User: I have a minibinder designed against tRNA pseudouridine synthase B from Chromohalobacter salexigens.

Target: MARRRRGTPIDGVLLLDKAPGVSSNRALQQVRRLYDAQKAGHTGTLDPMATGLLPVCFGEATKFSAYLLDADKTYRTWVRLGEVTDTGDAEGTVIEHHSVPALDERDIEAALAGFRGEVEQVPPMYSALKHQGRPLYELAREGKHVERAARRVTVYDMRLLSCEAEGFELEVRCSKGTYIRTLAEDIGHALGCGAHITSLRRLRSGPFEADAMHAFSALEDLDAASREARLLPVDTMLTHLPSLEVAASASRRLLHGQRAQIDTAGLAAQSTARLYRDAAFLGLVTVTECGEVAPRRLLNTASLASE

Starting design: QSEAELRRLVALGIKLIELIKGKVEGGEELLALMRLAAARVPDPQETLDIFSELMDEYGVPYIIFQSDEQVDDHEQ

In silico complex, binder last:
Amino acid sequence: MARRRRGTPIDGVLLLDKAPGVSSNRALQQVRRLYDAQKAGHTGTLDPMATGLLPVCFGEATKFSAYLLDADKTYRTWVRLGEVTDTGDAEGTVIEHHSVPALDERDIEAALAGFRGEVEQVPPMYSALKHQGRPLYELAREGKHVERAARRVTVYDMRLLSCEAEGFELEVRCSKGTYIRTLAEDIGHALGCGAHITSLRRLRSGPFEADAMHAFSALEDLDAASREARLLPVDTMLTHLPSLEVAASASRRLLHGQRAQIDTAGLAAQSTARLYRDAAFLGLVTVTECGEVAPRRLLNTASLASE
Amino acid sequence: QSEAELRRLVALGIKLIELIKGKVEGGEELLALMRLAAARVPDPQETLDIFSELMDEYGVPYIIFQSDEQVDDHEQ
């Protein structure tokens, strides 16, 4: 077969500062095209109005993108009081308007206390699916349960950064799947006046922080070598996992899909570990009970027969 | 990307989820929502944007590949 794969085999993680007004899918396509990458994925969707950290995995890094998708996040948001929108953000239509009480920081802090820790949220319906009323739910229900299930999320930390008469700024550290729009709406209801968000910026996703982000326009201004130099290594999202070293002979067994005996460094059976040979990342292994490891997810580039 | 290619990608996304829904927590709900989006949202690019958000919500990684495009698509 003479199929030829287009694009450059680039591997690594780009910390993109997503611009407002573009979907995560569009942002992903923009950077994939800019890098001429054969394969890319993003690791936690941001709404079009949102800005900030969108980690993009290129090539081999896509094998591990689920670790970032599941990661805890930190957001900064501005909460506008006194208005509820149909989307929960400023892109929606105002559906309720209420006078805003005279609130000070202490009043707001008291309300915030009820939203720290474990909470349940029903994921919001996307505006494109919502504006045509109930037929969407009825169509989806015809053969099965179609209501959006409530989900348990955790708000680990929530800080009031500033407070004004008609709004306040929050920084929220939370588990995956937390909807900041819903959180803000619920706080607004608890304050008695309703709310929606007017800005949303992701500052942290797993091990990645905002200070290492790159704007798309800044990347456009670089040559190809300089753009590639901005990529983080493939294993950068995996640093929470322990690491193991392997000798050449054992590494060859693992790269051919076989188990190998190595020093497992006291790791328990069923543990996942990063595997290295001479400081080169080879992928992930699972520790077996007999002091043995088995391949879990190895890199294709690590398995080259002509190494 | 042409509208025809975008609509083909919409169909492929639904087919993918049909195949793996039993391995995904909430996979039936995900599939129902994706089908609803494909049926109700006329713009296929917007449909794909909704797909990527839904897949993320249900823990399905969203990965794209460079298409097998003609070389002359990039001429000035």

How does it sit?

Expert: The binder's third helix runs across the site, with D49 hydrogen bonding to target S23 and N25, D56 to target T45, and E57 to target Y126 and Y179. Its second helix rests against target L129, L139 and R148. In the loop after the third helix, binder I64 and Q66 pair backbones with target A40 and Q38. All structures and binding outcomes here are computed predictions, not measurements.

User: What does E57F, in the binder's third helix, do?

Expert: It is predicted to improve binding greatly. The glutamate's hydrogen bonds to target Y126 and Y179 disappear, as do its salt bridges with target R148 and R151. Phenylalanine lies against target P123, M125 and R151, keeping the backbone hydrogen bond to that arginine. This patch seems to prefer an aromatic ring to a charge, though the binder also shifts position. This mutant becomes the parent.

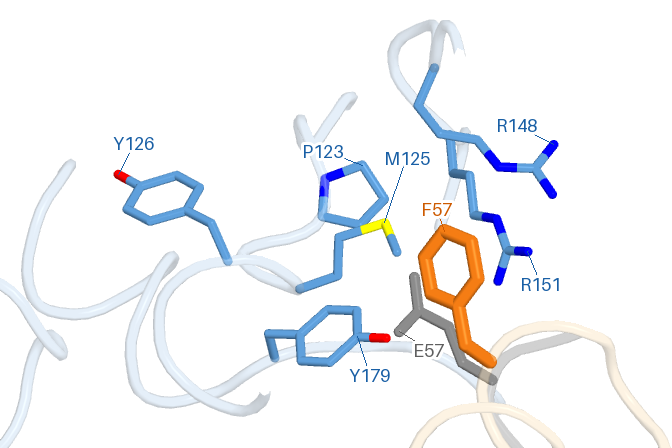
E57F with target P123, M125, Y126, R148, R151 and Y179, showing the old side chain in gray, the new in orange and target residues in blue. These views use one predicted model apiece and draw its polar contacts as dashes; the text follows the consensus of the predictions, so the two can differ.

User: And Y62F, in the loop?

Expert: That is predicted to impair binding severely. The ring still touches target N25 and L28, and the backbone still pairs with target H42, but the hydrogen bond to N25 and the packing against H42 are gone. Binder Q45 and L48 also lose hydrogen bonds nearby, so in this parent the hydroxyl may support a wider network. The mutation is dropped.

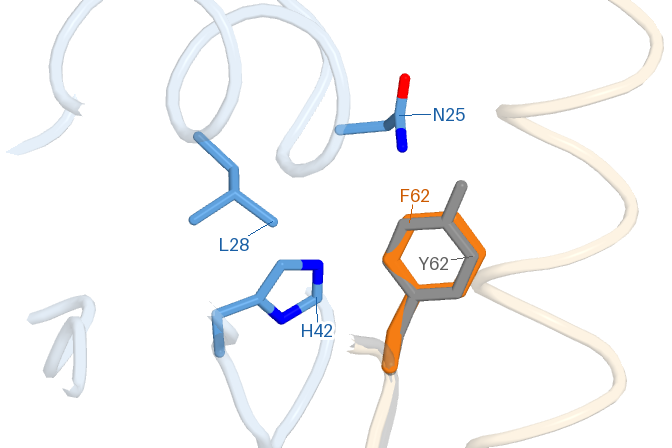
Y62F beside target N25, L28 and H42.

User: What about L6K, L33V and I63T together?

Expert: They are predicted to impair binding sharply, so the parent stays. In the first helix, K6 puts a positive charge near target R26. In the second, V33 keeps leucine's contact with target A140 but misses V146. The loop's T63 still meets target T62 and adds K39, with a more polar side chain. Any of the three could be responsible.

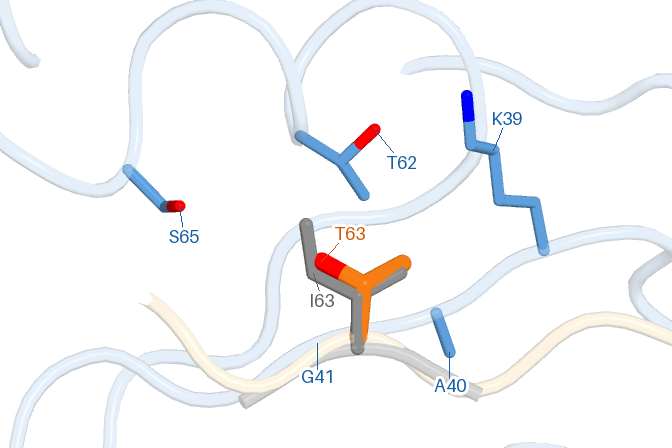
I63T with target K39, T62 and their neighbours.

User: How do E29D, L33E and S67N fare?

Expert: This mutant is predicted to impair binding heavily and is set aside. In the second helix, D29 settles against target V146, while E33 gives up leucine's contacts with target A140 and V146. In the loop, N67 firms up a faint contact with target R6. A charge probably suits the nonpolar patch at binder position 33 poorly, but that mutation isn't isolated.

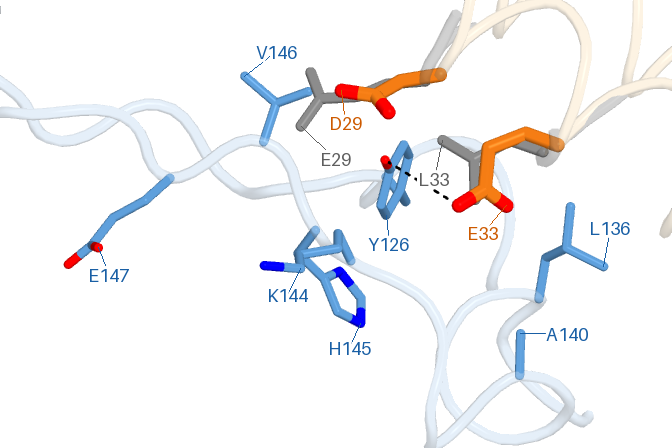
L33E and E29D near target L136, A140 and V146.

User: What happens with Q45M, in the third helix?

Expert: It is predicted to improve binding. Glutamine hydrogen bonds to target N25 and Q29, whereas methionine lies along R26 and Q29 on the same target helix. Binder D49 also gains a salt bridge with target R26 and a hydrogen bond to target N25. The flexible nonpolar chain may cover the target side chains' carbon stems while leaving their polar tips available. Q45M joins the parent.

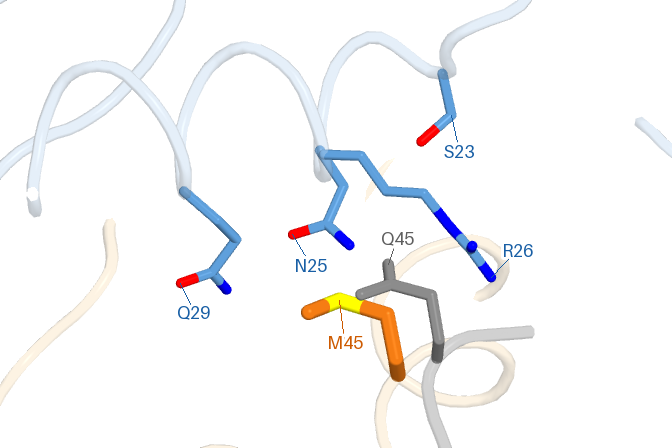
Q45M with target S23, N25, R26 and Q29.

User: And F57Y?

Expert: Predicted binding is essentially unchanged. Both rings contact target P123, Y126 and R151, and the added hydroxyl finds no hydrogen bond partner on the target. The ring appears to be what matters, and the parent keeps F57.

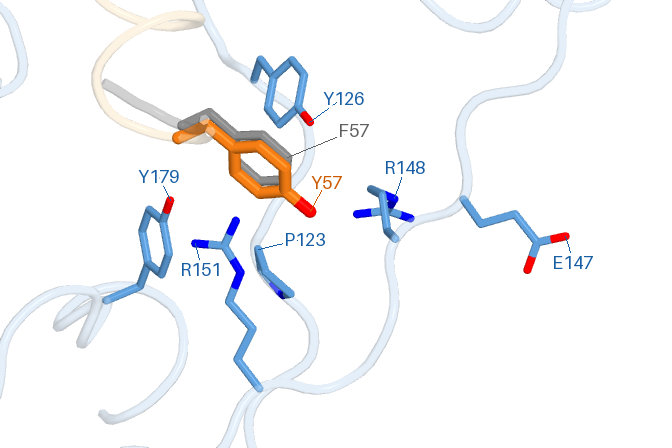
F57Y among target P123, Y126, R151 and Y179.

User: What does L48V do in the third helix?

Expert: It is predicted to impair binding greatly. Leucine only grazes target N25 and Q29, and valine actually sits more firmly against N25. However, binder M45 loses its packing with target Q29, and binder D49 with target R26. Valine branches close to the backbone and suits helices less well, which may unsettle these neighbours. L48 stays.

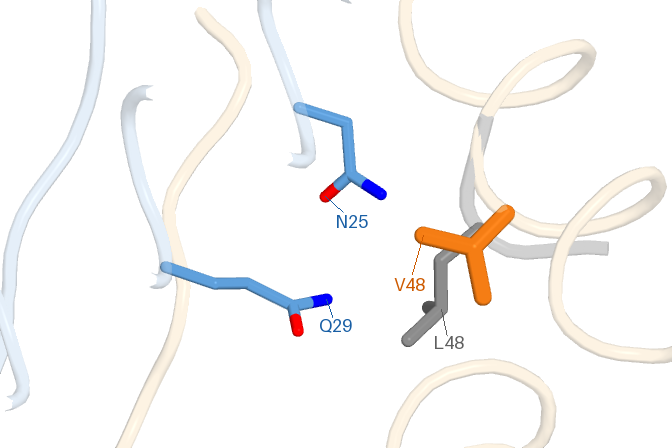
L48V beside target N25 and Q29.

User: How about E46D, Y62W and S67F?

Expert: Together they are predicted to impair binding strongly, and none is kept. D46 turns a faint contact with target R26 into a salt bridge, and F67 reaches target R5. W62 preserves the hydrogen bond to target N25 but leaves target L28. Farther along, binder Q70 and H74 lose hydrogen bonds to target Q38 and R297. The bulkier rings may displace the binder's tail, though no single mutation can be blamed.

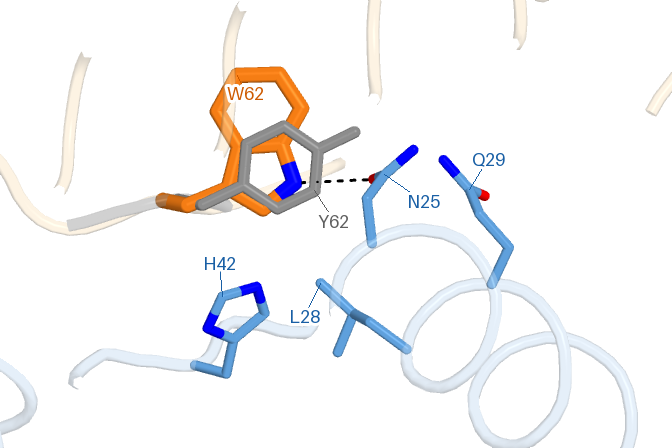
Y62W with target N25, L28, Q29 and H42.

User: What about R40E, M55H and Y62F?

Expert: The combination is predicted to leave binding about the same, so the parent stands. In the second helix, E40 only brushes target H131, which arginine rests against. Binder position 55 has no consistent target contact either way. F62 again lacks the hydrogen bond to target N25, but now stays packed against target H42. The cost of losing the hydroxyl seems to depend on the surrounding sequence.

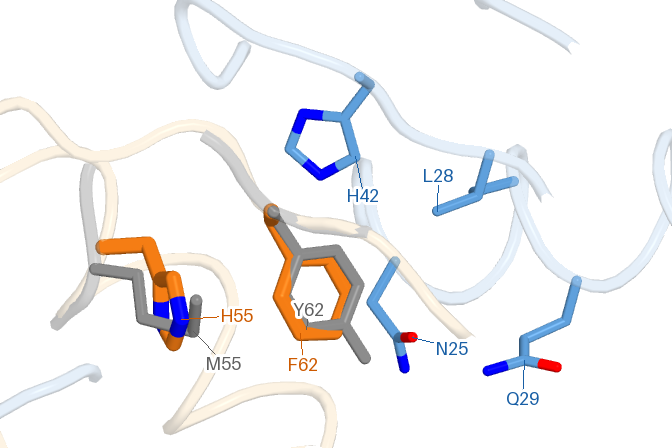
Y62F and M55H with target N25, L28, Q29 and H42.

User: And E29Y, in the second helix?

Expert: This is predicted to impair binding by a wide margin. In the current parent, glutamate forms a salt bridge with target R141. Tyrosine lies against target H145 and V146 instead, and the binder shifts, losing contacts between its L54 and target Y126 and between its P61 and target L69. Either the lost charge or the added bulk could explain it. E29 is retained.

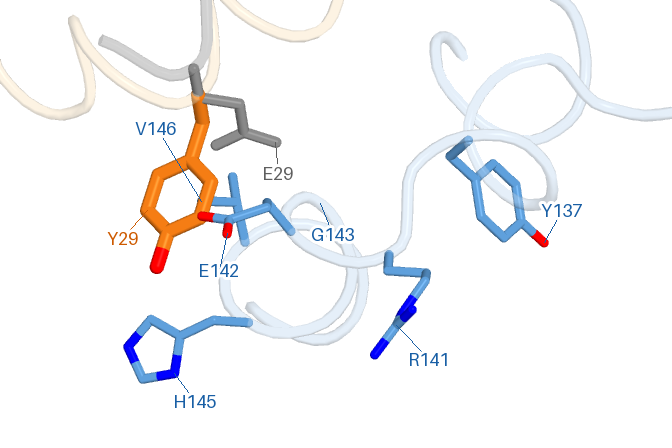
E29Y near target R141, H145 and V146.

User: What do L9Q, Y62F and E75L do?

Expert: They are predicted to improve binding, and all three enter the parent. In the first helix, Q9 hydrogen bonds to target Q29, which leucine hardly reaches. F62 loses the hydrogen bond to target N25 but keeps its packing and its backbone pairing with target H42. In the fourth helix, L75 skims target R297, where glutamate has no stable contact. Binder S52 also gains a hydrogen bond to target T45. The new bonds may help, but the credit belongs to the set.

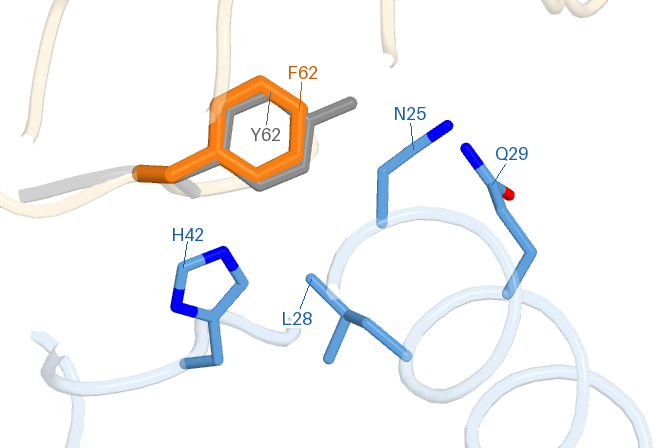
Y62F among target N25, L28, Q29 and H42.

User: How do R8E, Q9H and D56N compare with that parent?

Expert: Binding is predicted to stay level. E8 forms a new salt bridge with target R6, and H9 maintains the hydrogen bond to target Q29. In the third helix, N56 hydrogen bonds to target T45, which aspartate only touches in this parent. The contacts don't explain why these additions bring no gain, and the mutations aren't carried forward.

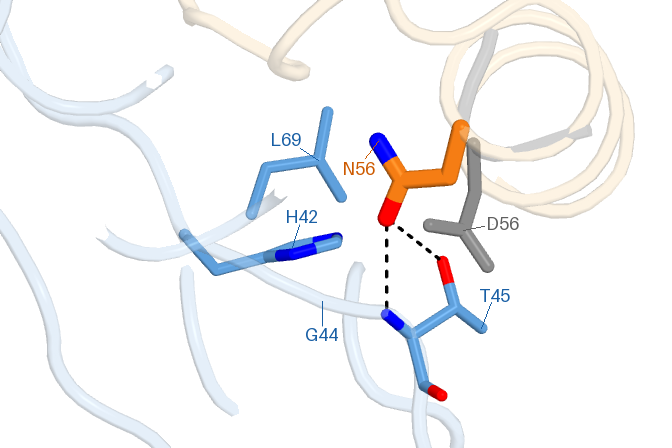
D56N with target H42, G44, T45 and L69.

User: What about I50A, in the third helix?

Expert: It makes little difference to predicted binding. Isoleucine nestles against target L129, Q132 and L136, while alanine scarcely reaches target A128 and L129. That packing apparently contributes little, though the parent keeps I50.

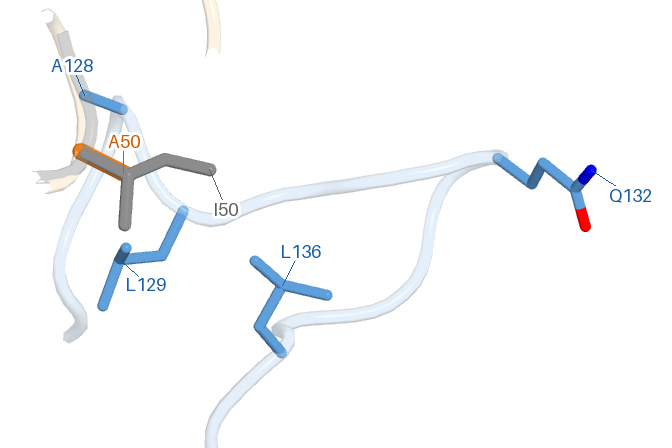
I50A beside target A128, L129, Q132 and L136.

User: And R40K?

Expert: No real change in binding is predicted. Arginine now leans on target L139, whereas lysine forms a salt bridge with target E142. Along with the earlier mutant containing R40E, this suggests a tolerant position. R40 remains.

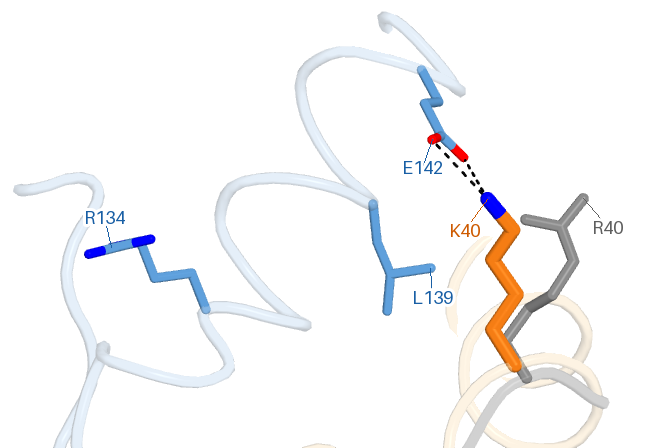
R40K with target R134, L139 and E142.

User: Which design comes out best overall?

Expert: The one carrying L9Q, Q45M, E57F, Y62F and E75L, which is predicted to bind far better than the start, with a confidently modelled interface.

Final design: QSEAELRRQVALGIKLIELIKGKVEGGEELLALMRLAAARVPDPMETLDIFSELMDFYGVPFIIFQSDEQVDDHLQ

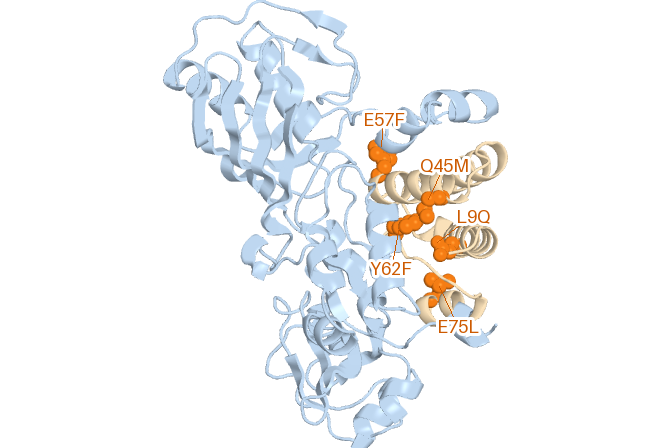
The whole final complex, with the target in pale blue, the binder in pale orange and side chains that differ from the start as orange spheres.

User: So what does this target want from a binder?

Expert: The predictions favor an interface carried by the binder's third helix and the following loop. In the helix, that means an aromatic ring at 57 against target P123, Y126 and R151, methionine at 45 along target R26 and Q29, and leucine at 48. In the loop, they favor backbone pairing with target A40 and H42, and tyrosine or, depending on context, phenylalanine at 62. Phenylalanine does best alongside binder Q9 and L75. Binder positions 40 and 50 appear more forgiving.

The predictions argue against valine at 48 and tyrosine at 29. Replacing binder L33 with a smaller or charged residue, placing lysine near target R26, and putting tryptophan at 62 also look risky, although that evidence comes only from combined mutations.